# Side-chain changes in a minibinder against a MarR family regulator

The target was a DNA-binding MarR family transcriptional regulator.

Target sequence: MSKLPRRESFGYQVNHLGRLFARALDRKIQPLGVSTGQMPTLLALFEQDGLSQKELIARVQVEQPTLANTLNRMERDGLVQRESDDQDKRSSRFFLTEKARDIQSPLIASARAINALAVTGFAEQEQQQLLDLLTRMIGNLQTGGHT

Starting minibinder sequence: DEERDRILHDWTESHFEELVSSNPSREVYEATFEHFAAMKERLEERGLEGSPVYRLLARDLPKLEPIIERMARQ

Computed backbone of the complex, before any changes:
């Protein structure tokens, strides 16, 4: 009988780590009025404001109905404003509000603090090696998934 | 507004307490200094130097510099 112990599975461990990161992030950003699900969209807009929904889907890597719902909630929460696209009046571009700009540094600081917590006690070289290995795994899955 | 200011004040206070208690690396202290300085600059741009969060940042941000310097000498 073949077995795959959970502690020896890269996929199980990465998914577990992902849930732990999300839980830790939620605790830090919920007081700021932001949910974990909104964070990838906020980060994309912090890098480049005024993105269309199509451009956000490409950056955030989520399904269109999920992102549309997230953007509607963010607009309701006062984090983004929707404006007509000058190049295409049937599509919208999303801009950060003053409220979102006021919490931008705290949100980024929260994400960085969780990353630092996760690698507590790692040497700098270990941290770089870990990131390199994770990047290689992502690349393998993206390339293998296309073929 | 006053609610957003209280939220930012409470977050800043909590974040500083967690920073000190976790005893993180120099890089984390430096990143925190950058974020607190950016928050302070944002409040200045909005004319909010009288706010409680601004006073907290003005008081506590300079406390990070000696820590960072000590860690650099290490």
């Amino acid at each position: 009988m073949s077995k795959l112990p959970r502690r020896e599975s890269f996929g199980y461990q990465v998914n577990h780590l992902g849930r732990l990161f999300a839980r830790a992030l939620d605790r830090k950003i919920q007081p700021l009025g932001v949910s974990t699900g909104q964070m990838p969209t906020l980060l994309a807009l912090f890098e480049q404001d005024g993105l269309s929904q199509k451009e956000l889907i490409a950056r955030v890597q989520v399904e269109q109905p999920t992102l549309a719902n997230t953007l509607n909630r963010m607009e309701r929460d006062g984090l983004v404003q929707r404006e007509s696209d000058d190049q295409d009046k049937r599509s919208s571009r999303f801009f950060l509000t003053e409220k979102a700009r006021d919490i931008q540094s705290p949100l980024i600081a929260s994400a960085r603090a969780i990353n630092a917590l996760a690698v507590t006690g790692f040497a700098e070289q270990e941290q770089q090696q870990l990131l390199d290995l994770l990047t290689r795994m992502i690349g393998n899955l993206q390339t293998g998934g296309h073929t | 507004d006053e609610e957003r200011d209280r939220i930012l004040h409470d977050w800043t206070e909590s974040h500083f307490e967690e920073l000190v208690s976790s005893n993180p690396s120099r890089e984390v202290y430096e990143a925190t200094f950058e974020h607190f300085a950016a928050m302070k600059e944002r409040l200045e741009e909005r004319g909010l130097e009288g706010s409680p969060v601004y006073r907290l940042l003005a008081r506590d941000l300079p406390k990070l510099e000696p820590i960072i310097e000590r860690m650099a000498r290490q």

All structures and binding effects described here were computed, and experiments would be needed to confirm them.

## Histidine in place of Trp11, threonine in place of Arg46

A variant with histidine in place of Trp11 and threonine in place of Arg46 scored far below the starting design, which remained the baseline. In binder helix 1, Trp11 had rested against target Leu32, Pro106 and Ala109 and hydrogen-bonded to Ser110. In helix 2, Arg46 had formed a salt bridge with target Asp102. The variant had no reliable binding mode, plausibly because it gave up both a broad nonpolar surface and a complementary charge.

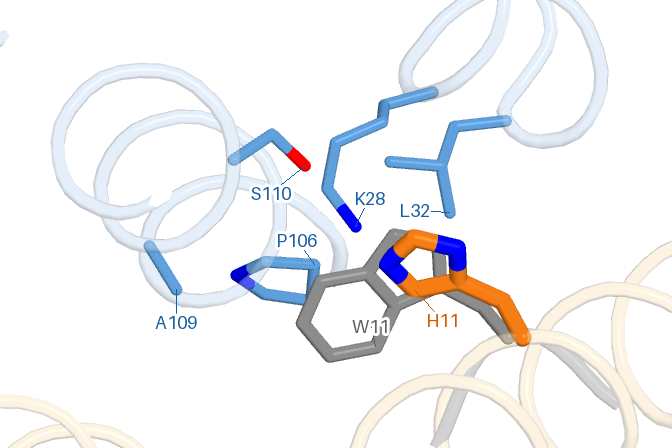
Histidine (orange) in place of Trp11 (gray), overlaid on the baseline pose near target Leu32, Pro106, Ala109 and Ser110 (blue). Here and below, any dashes link polar atoms that lie close in one sampled model; the text counts only contacts that most of the models share.

## Tyrosine in place of Trp11, proline in place of Glu18

Tyrosine in place of Trp11, with proline in place of Glu18, was predicted to weaken binding greatly. Glu18 in helix 1 had paired with target Lys28, and no dependable complex emerged for the variant. Proline removes that charge and can disrupt a helix, while tyrosine may not fill the tryptophan's space, so either could have been responsible.

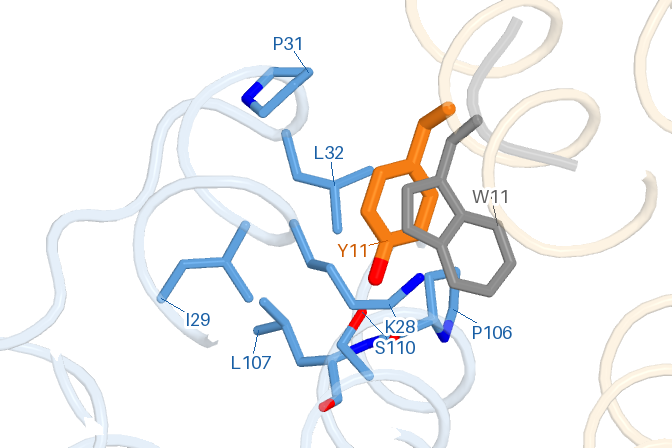
Tyrosine in place of Trp11, overlaid on the baseline pose near target Leu32, Pro106 and Ser110.

## Leucine in place of Glu34

Leucine in place of Glu34 produced a large predicted loss. This helix 2 glutamate had only grazed target Arg112, yet the variant could not be placed with confidence. So slight a contact did not explain the result, although longer-range attraction to the arginine may have mattered.

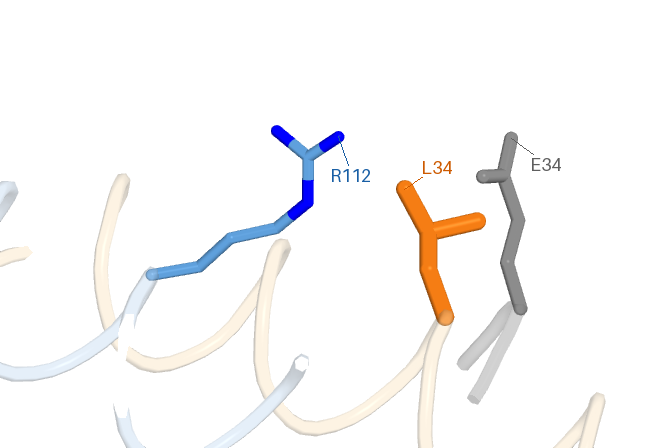
Leucine in place of Glu34, with target Arg112.

## Arginine in place of Glu17, glutamate in place of Ala31

Arginine in place of Glu17 and glutamate in place of Ala31 were together computed to be favorable, and both entered the baseline. Position 17 in helix 1 made no lasting target contact, and position 31 in helix 2 only brushed target Arg112, before and after. Binder Arg4 lost its contact with target Lys99 and its salt bridge to Asp102, while binder His35 lost a hydrogen bond to target Arg112. Negative charge near that arginine may have helped, but the contacts did not account for the gain.

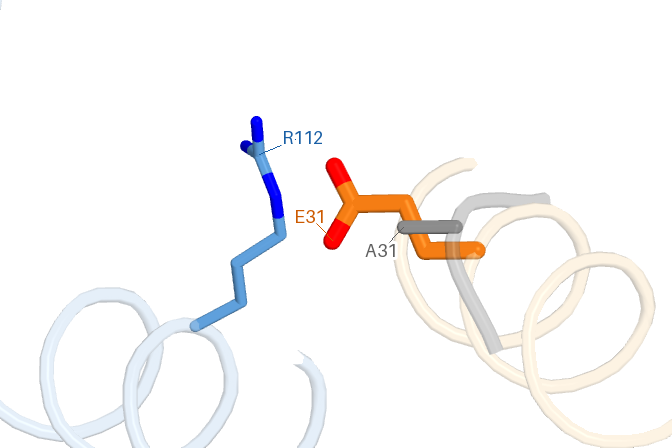
Glutamate in place of Ala31, with target Arg112.

## Aspartate in place of Ile7 and His15

With aspartate in place of both Ile7 and His15, the binder scored far below the baseline. In helix 1, Ile7 had lain against target Leu32, while His15 had hydrogen-bonded to target Lys28 and touched Ala109. The variant had no convincing bound arrangement, probably because carboxylates are costly to bury against nonpolar side chains.

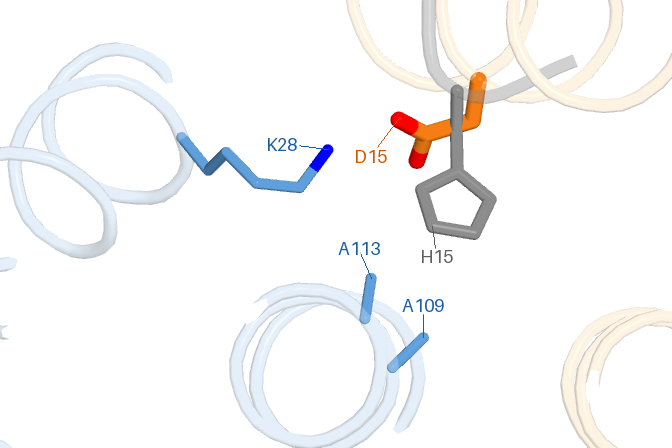
Aspartate in place of His15, overlaid on the baseline pose near target Lys28, Ala109 and Ala113.

## Glutamate in place of Arg59, leucine in place of Met71

Glutamate in place of Arg59, combined with leucine in place of Met71, was predicted to strengthen binding, and the pair was carried forward. Both positions lay in helix 3, without persistent target contact in either design. Elsewhere, binder Glu31 gained a salt bridge to target Arg112. This suggested an indirect effect, perhaps through helix packing or overall charge, that could not be assigned to either change.

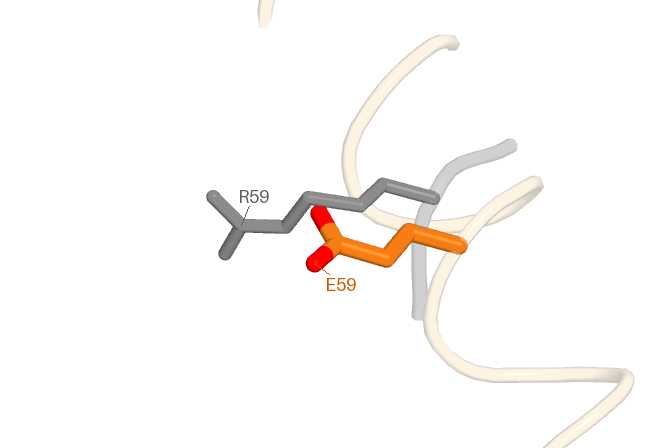
Glutamate in place of Arg59, with no target residue near enough to show.

## Tyrosine in place of His35

Tyrosine in place of His35 scored about level with the baseline and was not retained. The larger ring in helix 2 kept the contacts with target Ile108 and Ala109 and also reached Ser105 and Arg112. A wider footprint alone thus brought no predicted benefit.

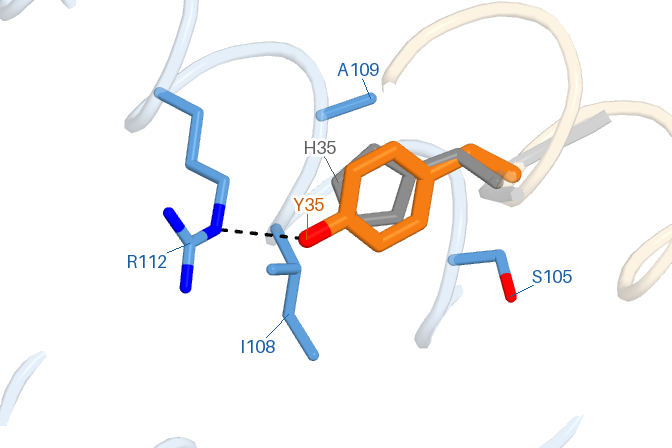
Tyrosine in place of His35, with target Ser105, Ile108, Ala109 and Arg112.

## Aspartate in place of Glu31, lysine in place of Arg42

Aspartate in place of Glu31, with lysine in place of Arg42, was computed to be unfavorable. Asp31 kept the salt bridge to target Arg112 and packed against it. Arg42 in helix 2 had formed salt bridges with target Glu98 and Asp102 and leaned on Arg101, whereas Lys42 only hydrogen-bonded to the Arg101 backbone. Lysine may have been unable to span both acids as arginine's broad guanidinium group did. New contacts from binder Arg4 to target Lys99 and binder His35 to target Ser105 did not compensate.

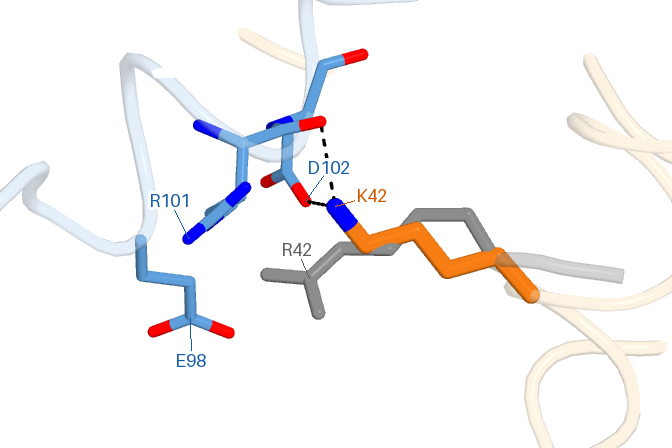
Lysine in place of Arg42, with target Glu98, Arg101 and Asp102.

## Glutamine in place of Leu8

Glutamine in place of Leu8 was predicted to weaken binding sharply. Leu8 in helix 1 had made only glancing contact with target Leu32, Asp102, Ile103 and Pro106, but without it the binder's placement became uncertain. The leucine may have sealed this largely nonpolar patch or supported the binder's fold, roles poorly suited to a polar amide.

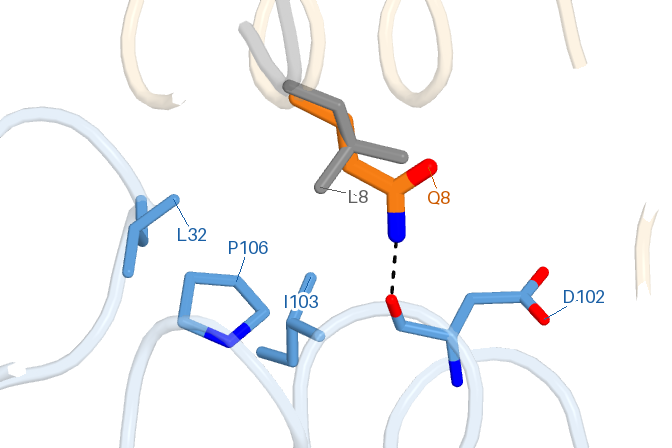
Glutamine in place of Leu8, with target Leu32, Asp102, Ile103 and Pro106.

## Arginine in place of Glu18, histidine in place of Arg42

Arginine in place of Glu18 and histidine in place of Arg42 together gave a large predicted loss. The original residues had formed salt bridges to the target, Glu18 with Lys28 and Arg42 with Glu98 and Asp102. No trustworthy complex was obtained, consistent with Arg18 repelling the lysine and a short, mostly neutral histidine serving the acids poorly.

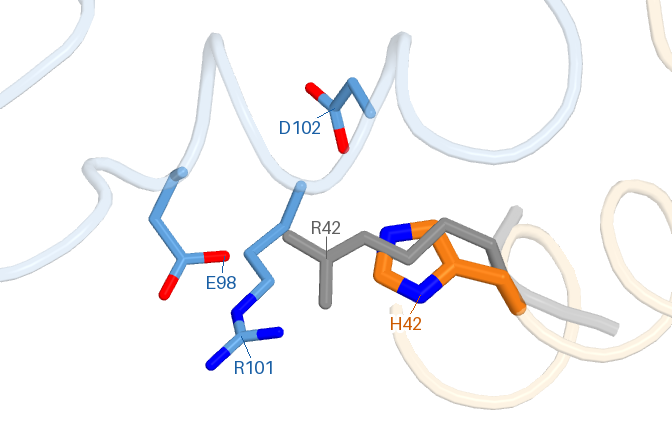
Histidine in place of Arg42, overlaid on the baseline pose near target Glu98, Arg101 and Asp102.

## Tyrosine in place of Arg4, aspartate in place of Glu31

The variant carrying tyrosine in place of Arg4 and aspartate in place of Glu31 scored far below the baseline. Arg4 in helix 1 had formed a salt bridge with target Asp102 in this baseline. Tyr4 instead lay against target Lys99 and Ile103 and hydrogen-bonded to the Leu32 backbone. Since Asp31 still paired with target Arg112, the missing charge at position 4 was a plausible cause, although a cost from the shorter acid could not be excluded.

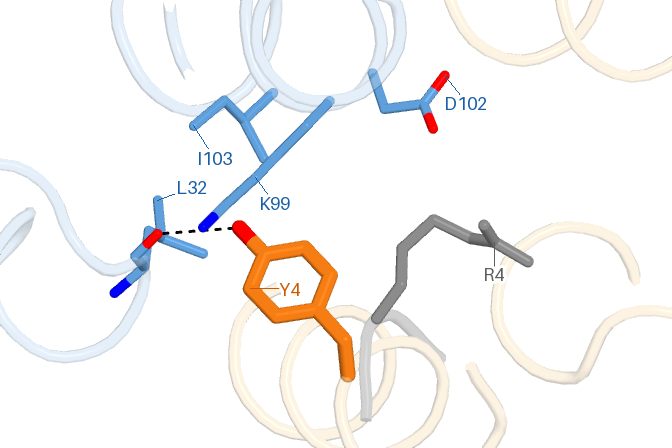
Tyrosine in place of Arg4, with target Leu32, Lys99, Asp102 and Ile103.

## Isoleucine in place of His35, arginine in place of Glu41

Isoleucine in place of His35, with arginine in place of Glu41, was predicted to weaken binding. Ile35 kept contact with target Ala109 but exchanged Ile108 for Ser105, and binder His15 lost its contact with target Ala109. Position 41 in helix 2 had no stable target partner in either form. A branched side chain may have fitted less well than a flat ring, though the changes were not separated.

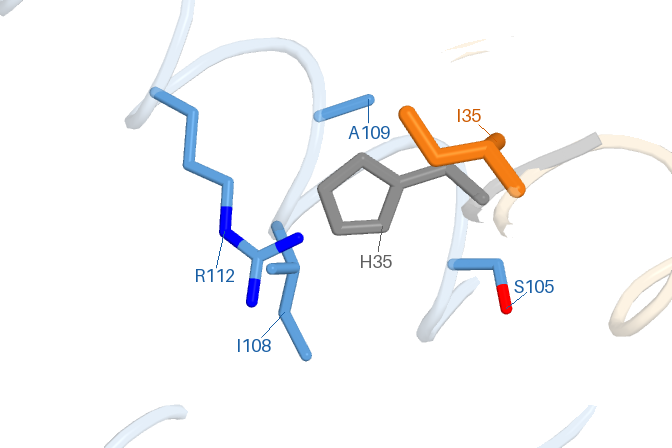
Isoleucine in place of His35, with target Ser105, Ile108, Ala109 and Arg112.

## Asparagine in place of Thr32

Asparagine in place of Thr32 yielded a predicted gain and joined the baseline. The helix 2 threonine had made no consistent target contact, whereas the asparagine lightly touched target Ala109. A better local fit was possible, but this faint contact offered little explanation.

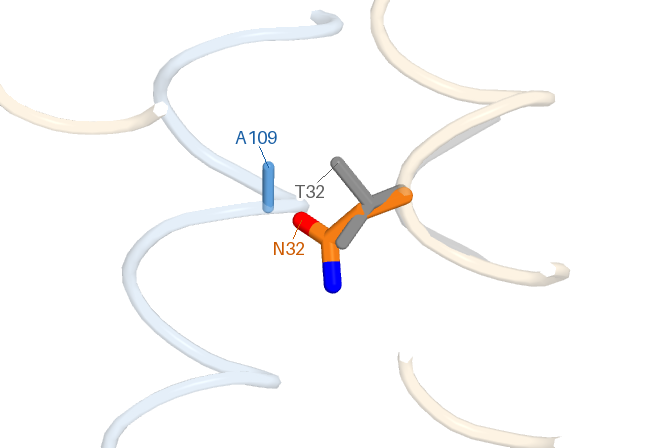
Asparagine in place of Thr32, with target Ala109.

## Asparagine in place of Arg4, tyrosine in place of Trp11

Asparagine in place of Arg4, alongside tyrosine in place of Trp11, was computed to be highly unfavorable. Arg4 had rested against target Asp102, and Trp11 had covered the target patch around Leu32 and Pro106. As with the earlier replacements of Trp11, no well-defined complex resulted. The pattern suggested a need for the indole ring, although another change accompanied each replacement.

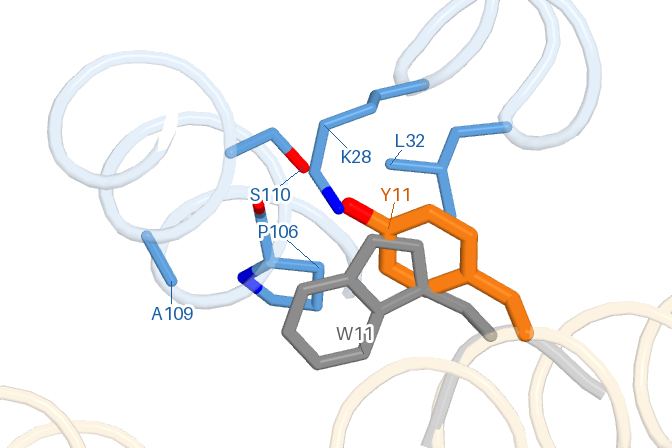
Tyrosine in place of Trp11, overlaid on the baseline pose near target Leu32, Pro106, Ala109 and Ser110.

## Tryptophan in place of Glu31, threonine in place of Met39

Tryptophan in place of Glu31 and threonine in place of Met39 led to a large predicted loss. Trp31 spread over target Ala109, Arg112 and Ala113 but gave up the salt bridge. Met39 in helix 2 had packed against target Pro106, whereas Thr39 only skimmed it and Ser105. Among other shifts, binder Trp11 left target Ala109 and hydrogen-bonded to the Lys28 backbone, and binder His35 gained hydrogen bonds to target Ser105. The new contacts apparently could not replace the lost charge pairing and nonpolar fit.

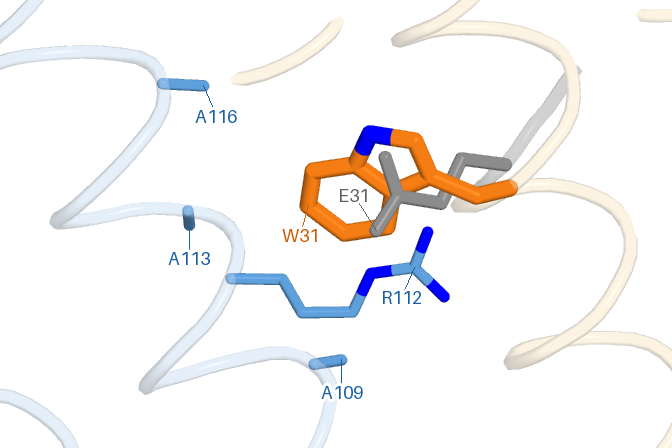
Tryptophan in place of Glu31, with target Ala109, Arg112, Ala113 and Ala116.

## Tyrosine in place of His35, with Asn32 present

On the baseline now carrying Asn32, tyrosine in place of His35 left predicted binding essentially unchanged and was not kept. Tyr35 preserved the contacts with target Ile108 and Ala109 and added Arg112, suggesting that either ring suited this surface.

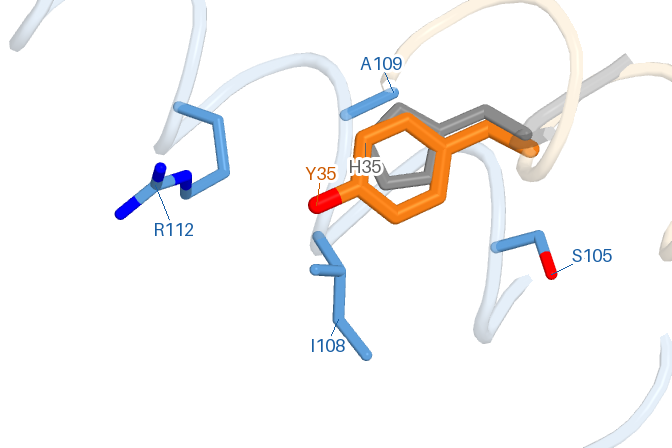
Tyrosine in place of His35, beside target Ser105, Ile108, Ala109 and Arg112.

## Tyrosine in place of Glu31, isoleucine in place of Arg42

Tyrosine in place of Glu31, paired with isoleucine in place of Arg42, scored far below the baseline. Glu31 had formed a salt bridge with target Arg112, while Arg42 had paired with target Glu98 and Asp102 and hydrogen-bonded to the Glu98 backbone. The variant lacked a credible bound position, probably because neutral side chains could not replace these charged anchors of helix 2.

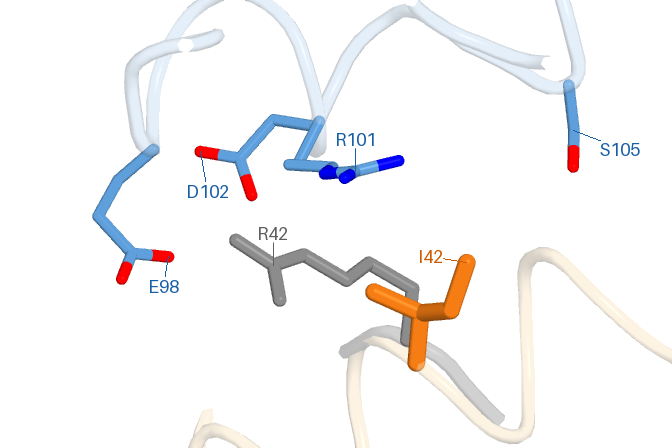
Isoleucine in place of Arg42, overlaid on the baseline pose near target Glu98, Arg101, Asp102 and Ser105.

## Tyrosine in place of His35, leucine in place of Asp60

Tyrosine in place of His35, with leucine in place of Asp60, scored above the baseline, and both changes were kept. Tyr35 again added contact with target Arg112, and binder Arg4 regained its salt bridge to target Asp102. Position 60 in helix 3 had no sustained target contact before or after. Because tyrosine alone had been neutral on the same baseline, the gain appeared to depend on Leu60, perhaps through packing within the binder or in cooperation with Tyr35.

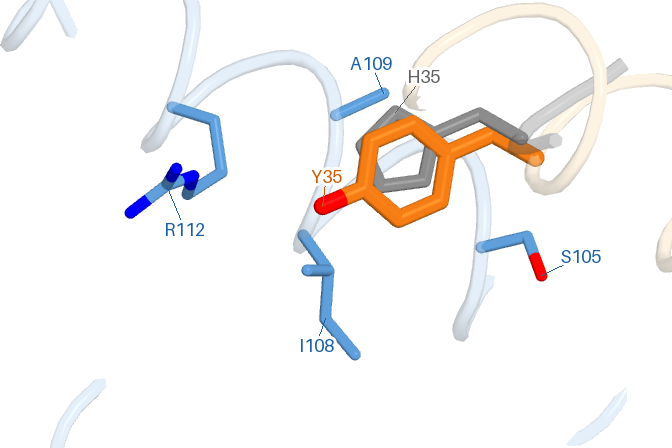
Tyrosine in place of His35, near target Ser105, Ile108, Ala109 and Arg112.

## The accumulated changes

This last variant was the best overall, scoring far above the starting design with a confidently predicted interface. It carried Arg17, Glu31, Asn32, Tyr35, Glu59, Leu60 and Leu71.

Final sequence: DEERDRILHDWTESHFRELVSSNPSREVYEENFEYFAAMKERLEERGLEGSPVYRLLAELLPKLEPIIERLARQ

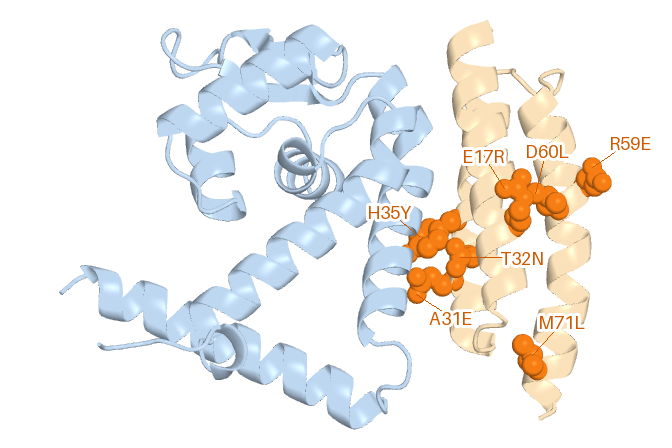
The final complex, with the target in pale blue, the binder in pale orange and side chains that differ from the start as orange spheres.

## What the predictions favored against this target

The predictions favored a nonpolar center on binder helices 1 and 2. Trp11 covered target Leu32, Pro106 and Ala109 and hydrogen-bonded to Ser110, supported by the binder's hydrophobic Ile7, Leu8 and Met39 and by His15. At binder position 35, histidine and tyrosine served about equally against target Ile108 and Ala109.

Around that center, they favored complementary charges: binder Arg42 for target Glu98 and Asp102, binder Arg4 and Arg46 for target Asp102, binder Glu18 for target Lys28, and binder Glu31 for target Arg112. The predicted gains came from variants that preserved this arrangement while altering its rim or positions away from the target, including helix 3.

The clearest changes to avoid were glutamine in place of Leu8 and leucine in place of Glu34, each strongly disfavored alone even though the original residue made little contact. Paired changes also argued against shrinking Trp11 or Met39, placing acids against the nonpolar patch, putting proline within helix 1, removing salt bridges, and replacing Arg42, even with lysine.